A binder for this site faces a mixed chemical problem: exposed leucines and isoleucines sit among serines, threonines and lysines, so it must cover greasy patches without stranding polar groups. The target is a PTS EIIB type-1 domain-containing protein from Mycoplasmopsis agassizii.

Target sequence: MNKFTKILARILNFLTFGKLRKKALETNTYQLDVNVKTSFEYQELLDNLGGKDNLINAEASLSKIKFYLKDKKLVNLEQIKKYPDVTGTLESSNAVTIIIGNAARVITQKINEELNNGNN

Starting binder, a three-helix miniprotein of 65 residues: SEDELYFILLDILYSLVEKGNEKIAFEMFYDYISFVDGEDYDEESLYEFFKASIKEYKKIKKQLQ

Every structure, and every verdict on whether binding rises, falls or holds, comes from computation rather than measurement. Each candidate is compared with the template, the best design so far. Edits are always in the binder, and target residues are marked as such.

Problem: What do L9F and I33Q do together? L9, in helix 1, grazes target L8, and I33, in helix 2, grazes target L90.

Solution: Predicted affinity is far lower, and no reliable binding pose emerges. Such faint contacts explain little, so added bulk or polarity may be disturbing the binder's own packing.

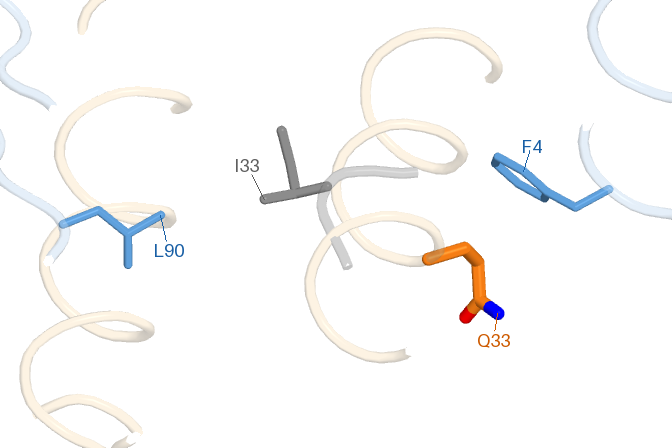
I33Q, laid onto the template's pose, near target F4 and L90, with the old side chain gray, the new one orange and target residues blue. These views use one predicted model apiece and draw its polar contacts as dashes; only those that persist from model to model count as bonds in the text.

Problem: How do D11P and D31E fare? D11, in helix 1, brushes target L20, while D31, in helix 2, rests on target F4.

Solution: The pair lowers predicted affinity. P11 makes no lasting contact, E31 just reaches target M1, and the binder shifts, losing helix 1 contacts with target L20, K23 and L62. Proline lacks a backbone NH and may distort that helix.

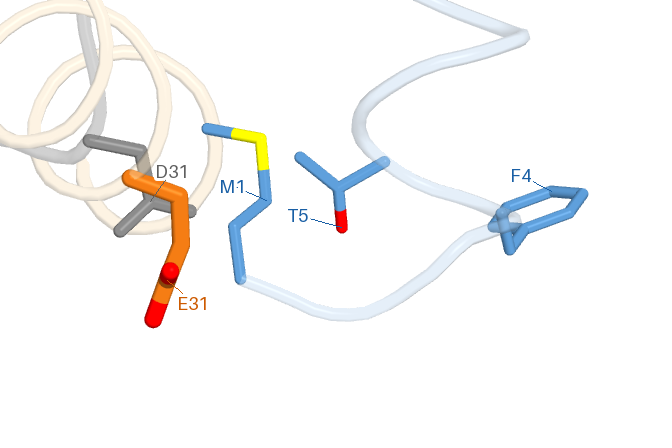
D31E with target M1, F4 and T5.

Problem: What if D31E, at the contact with target F4, comes with L10F instead? L10 lightly touches target L62.

Solution: Again predicted affinity is lower. F10 finds no stable partner, E31 moves onto target M1, and binder F7 leaves target K23. The longer acid may fit poorly, though it is never tested alone.

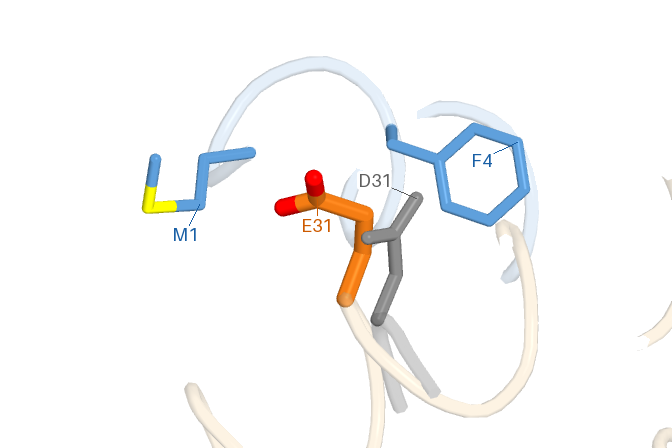
D31E beside target M1 and F4.

Problem: What follows from L46R and Q63W in helix 3? L46 lies against target L90, and Q63 against target Y30.

Solution: Predicted affinity ends up much lower, with no dependable pose. Arginine plausibly puts charge where a greasy contact belongs, although the bulky tryptophan could also contribute.

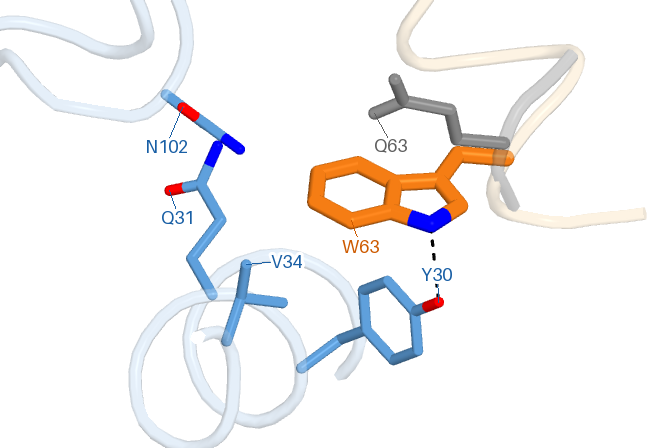
Q63W near target Y30, Q31, V34 and N102.

Problem: Do L5V and I60Q matter? L5 leans on target L12, while I60, in helix 3, skims target T27, L62 and S63.

Solution: Predicted affinity is about unchanged, so the template stays. V5 meets target I11 and Q60 hydrogen-bonds to target S63, while binder F7 loses target K23. Gains and losses may cancel.

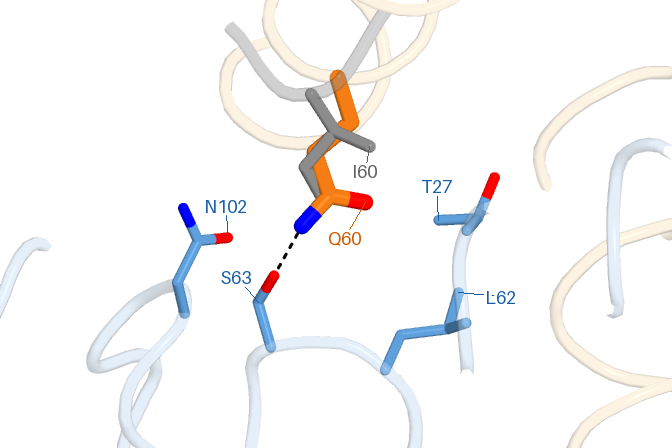
I60Q among target T27, L62, S63 and N102.

Problem: What happens with Y6N and F7S in helix 1? Y6 covers target L62 and K64, and F7 covers target L20, K23, A24 and L62.

Solution: This candidate has lower predicted affinity. N6 hydrogen-bonds to target S61, and S7 keeps only target L62. Small polar groups probably cannot replace the surface the rings bury.

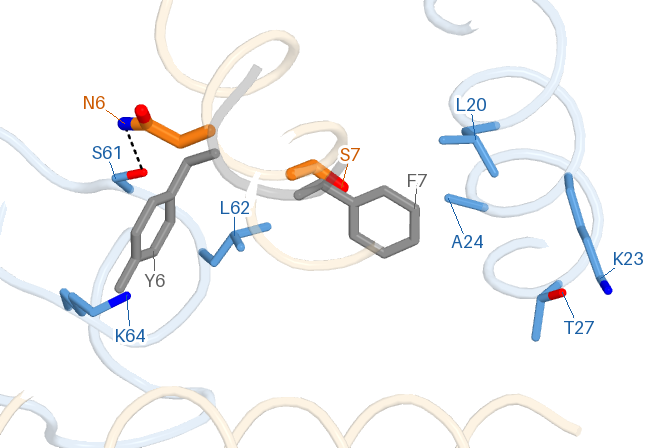
Y6N and F7S with target L20, K23, A24, L62 and K64.

Problem: Where do F49M and A52V lead? In helix 3, F49 spreads across target G88, T89, L90, T97 and I99, and A52 sits at the edge of target T87, G88 and I99.

Solution: Predicted affinity is far lower, and the model settles on no convincing pose. This strand surface may need a flat ring, or valine may crowd the neighbouring space.

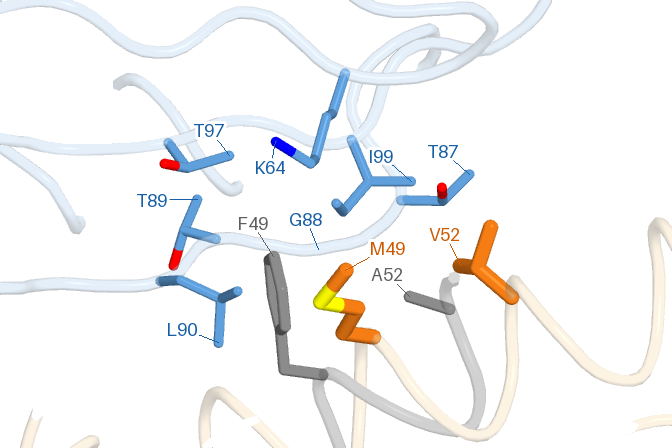
F49M and A52V over target G88, T89, L90, T97 and I99.

Problem: What about L10F with E56L? L10 grazes target L62, while E56, in helix 3, hydrogen-bonds to target S63 and packs against it and target I99.

Solution: The result is much lower predicted affinity and no trustworthy pose. Leucine cannot accept the serine's hydrogen bond, a plausible cost, but L10F also appears in an earlier losing candidate.

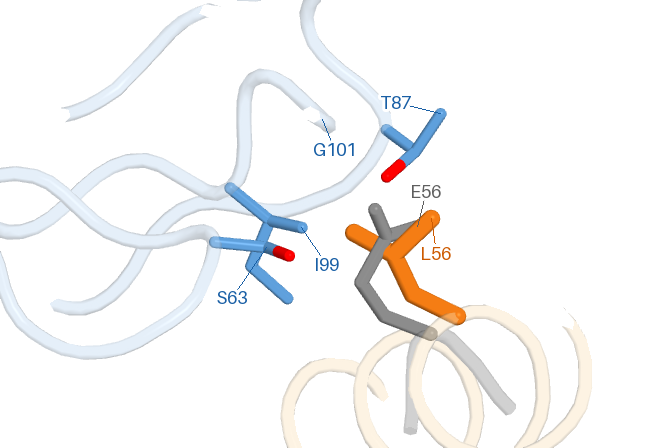
E56L near target S63, T87, I99 and G101.

Problem: How does E39P combine with E56M? E39, in the loop before helix 3, hydrogen-bonds to the side chain and backbone of target S93 and touches target S92. E56 bonds to target S63.

Solution: Predicted affinity comes out lower. P39 loses its grip, though binder D40 takes over those serines. M56 packs against target S63, I99 and G101 without the hydrogen bond, suggesting that packing alone is a poor substitute.

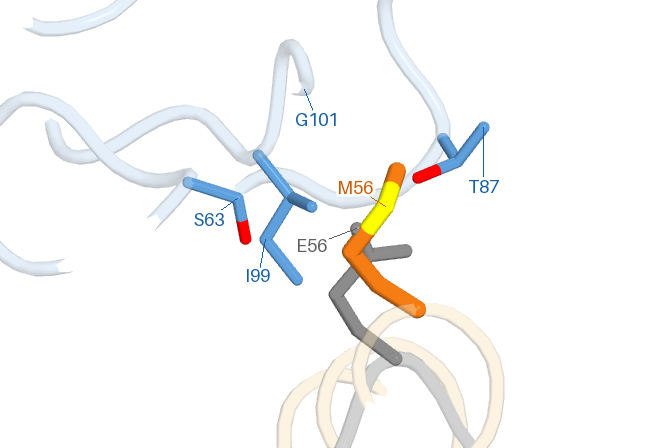
E56M with target S63, I99 and G101.

Problem: What do E4I and S45K bring? E4, in helix 1, forms a salt bridge with target R21, and S45, in helix 3, brushes target L90.

Solution: Predicted affinity is higher, and this candidate becomes the template. I4 packs against target A24, binder D3 gains a hydrogen bond to the backbone of target L62, and K45 has no persistent contact. A nonpolar contact may outweigh an exposed salt bridge, though neither edit is isolated.

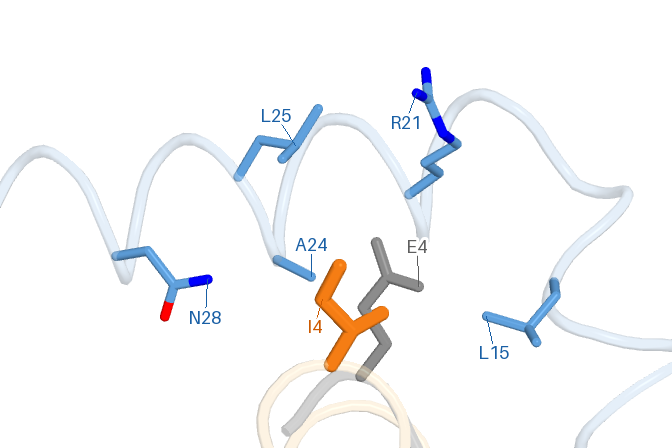
E4I near target R21, A24 and L25.

Problem: What is the effect of E39S and Q63V? E39 holds target S92 and S93, while Q63 now only skims target Y30 and N102.

Solution: Together they give lower predicted affinity. V63 rests on target Y30, but S39 hardly reaches target S92 and is probably too short to bond with target S93. Binder D3 and E56 also lose hydrogen bonds.

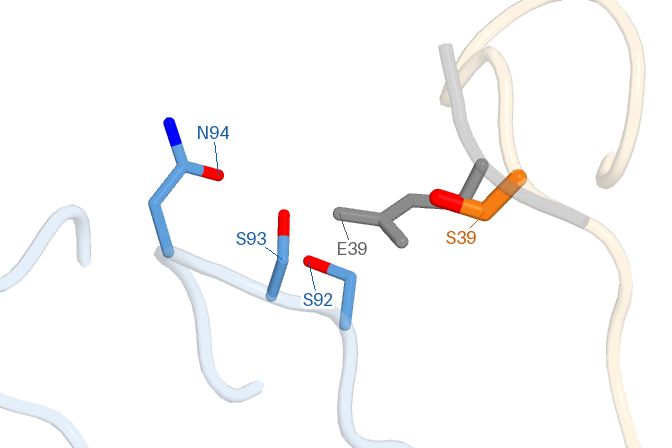
E39S beside target S92, S93 and N94.

Problem: How do L46I and E56W compare with the template? L46 sits on target L90, and E56 pairs with target S63 beside target I99.

Solution: Their predicted affinity is far lower. I46, branched close to the backbone, scarcely meets target L90. W56 packs against target L62, S63 and I99 but makes no hydrogen bond. Both losses may contribute.

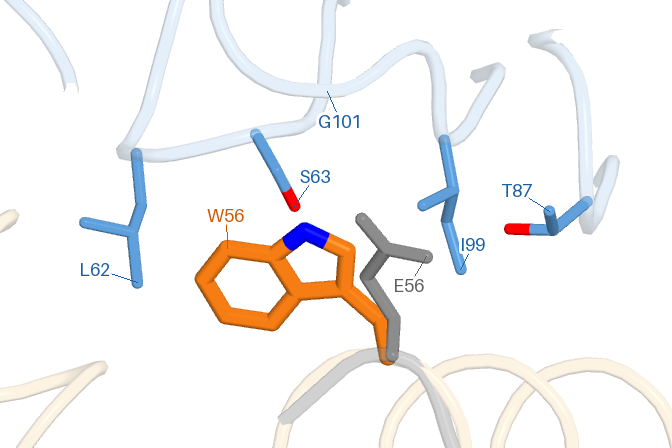
E56W with target L62, S63 and I99.

Problem: What changes with F49Y and K61R? F49 covers the target strands around L90 and I99, and K61, in helix 3, sits near the like charge of target K23.

Solution: Predicted affinity holds roughly steady, and neither edit is kept. Y49 retains the ring's contacts except target G88, and R61 still faces target K23. Both preserve the basic chemistry, which likely explains the tie.

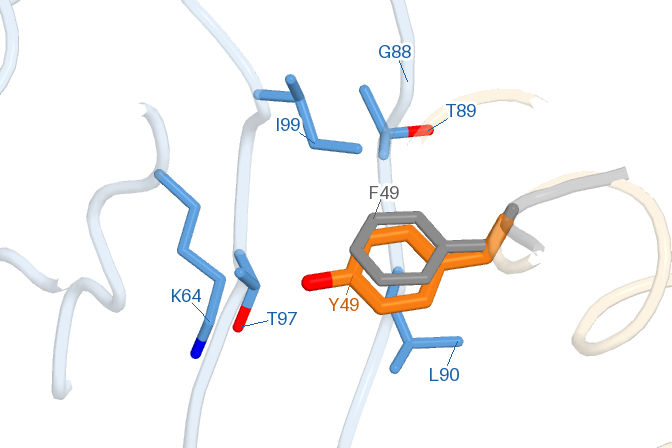
F49Y over target T89, L90, T97 and I99.

Problem: What comes of D3Y and M28W? D3 hydrogen-bonds to target N28, S61 and the L62 backbone, and forms a salt bridge with target R105. M28, in helix 2, grazes target I7.

Solution: Predicted affinity is much the same, leaving the template in place. Y3 bonds to the backbone of target A24 and N28 and packs against them and target S61 and L62, perhaps offsetting the lost salt bridge. W28 makes no consistent contact.

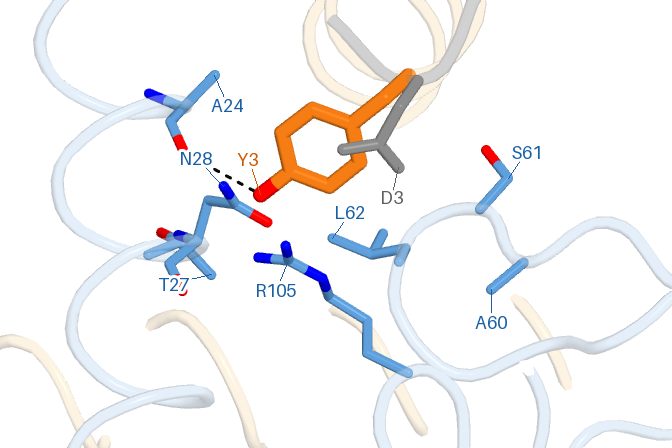
D3Y among target A24, N28, S61, L62 and R105.

Problem: How do I8D and Y57F play out? I8, in helix 1, rests on target L20, and Y57, in helix 3, brushes target L62.

Solution: Predicted affinity shows no clear change, so both are set aside. D8 keeps target L20 and forms a salt bridge with target K23, while F57 has no regular partner. The pose shifts and binder F7 leaves target K23 and A24, possibly cancelling any gain.

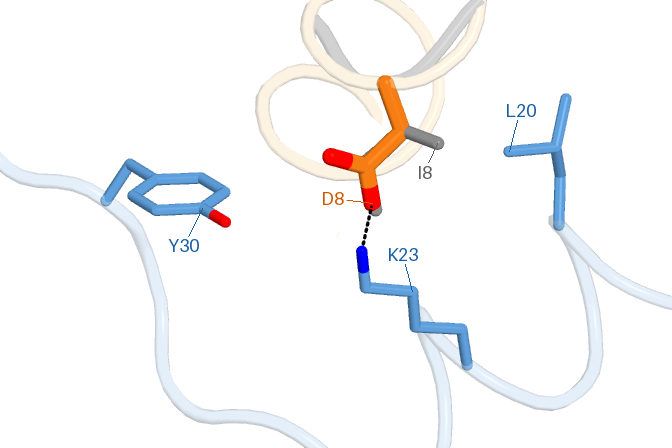
I8D with target L20, K23 and Y30, the old binder laid onto the new pose.

Problem: What do E2D and L46M do? E2, at the start of helix 1, has no lasting target contact, and L46 lies against target L90.

Solution: They yield higher predicted affinity, and both enter the template. D2 just touches target S61, and M46 stays on target L90. Flexible methionine may fit that leucine better, but the contacts change too little to explain the gain or assign credit.

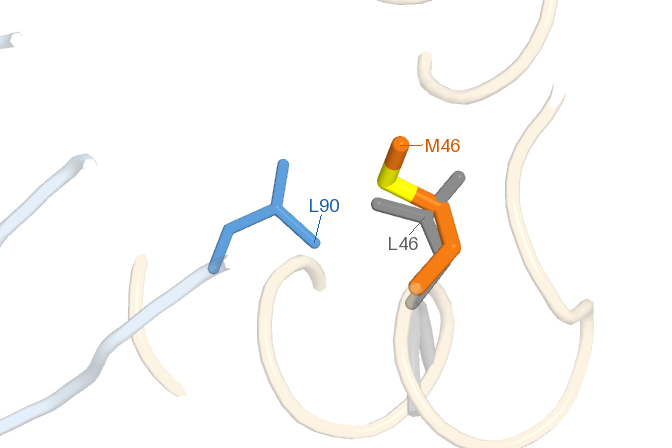
L46M beside target L90.

Problem: What if the acids swap lengths, in D3E and E56D? D3 engages target S61, R105 and the L62 backbone, while E56 engages target S63 and I99.

Solution: Predicted affinity is essentially level, and the template stands. E3 reproduces the old contacts, and D56 keeps the hydrogen bond to target S63 and the packing on target I99. Here the carboxylate seems to matter more than its reach.

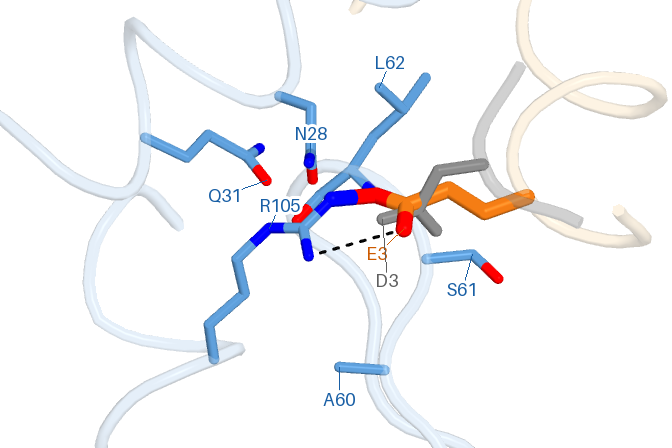
D3E with target S61, L62 and R105.

The best design overall carries E2D, E4I, S45K and L46M. It has higher predicted affinity than the start and a confidently modelled interface.

Final sequence: SDDILYFILLDILYSLVEKGNEKIAFEMFYDYISFVDGEDYDEEKMYEFFKASIKEYKKIKKQLQ

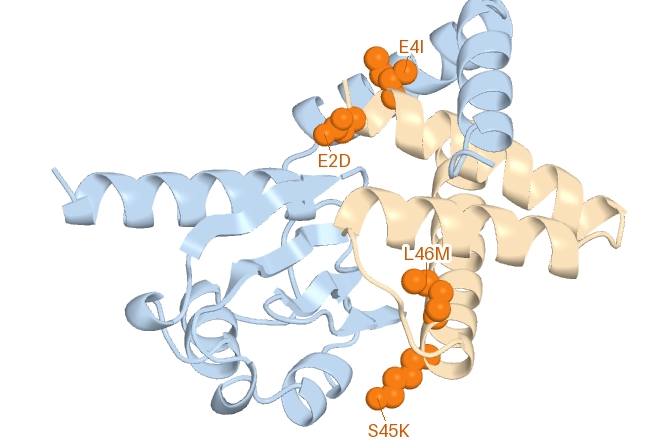
The final complex, with the target pale blue, the binder pale orange and side chains that differ from the start as orange spheres.

Because edits come in pairs, the lessons are inferences. The predictions favor an aromatic ring at binder position 49 over the target strands, and methionine or leucine at 46 against target L90. In helix 1, they favor rings at 6 and 7, covering target L62, K64, K23 and A24, with a nonpolar residue at 4.

Around that packing, they favor an acid at 56 for target S63 and glutamate at 39 for target S93. Position 3 accepts either acid beside target R105, or tyrosine. The predictions argue against nonpolar replacements at 56, proline at 11 or 39, serine at 39, arginine or isoleucine at 46, and shrinking the helix 1 rings to small polar side chains.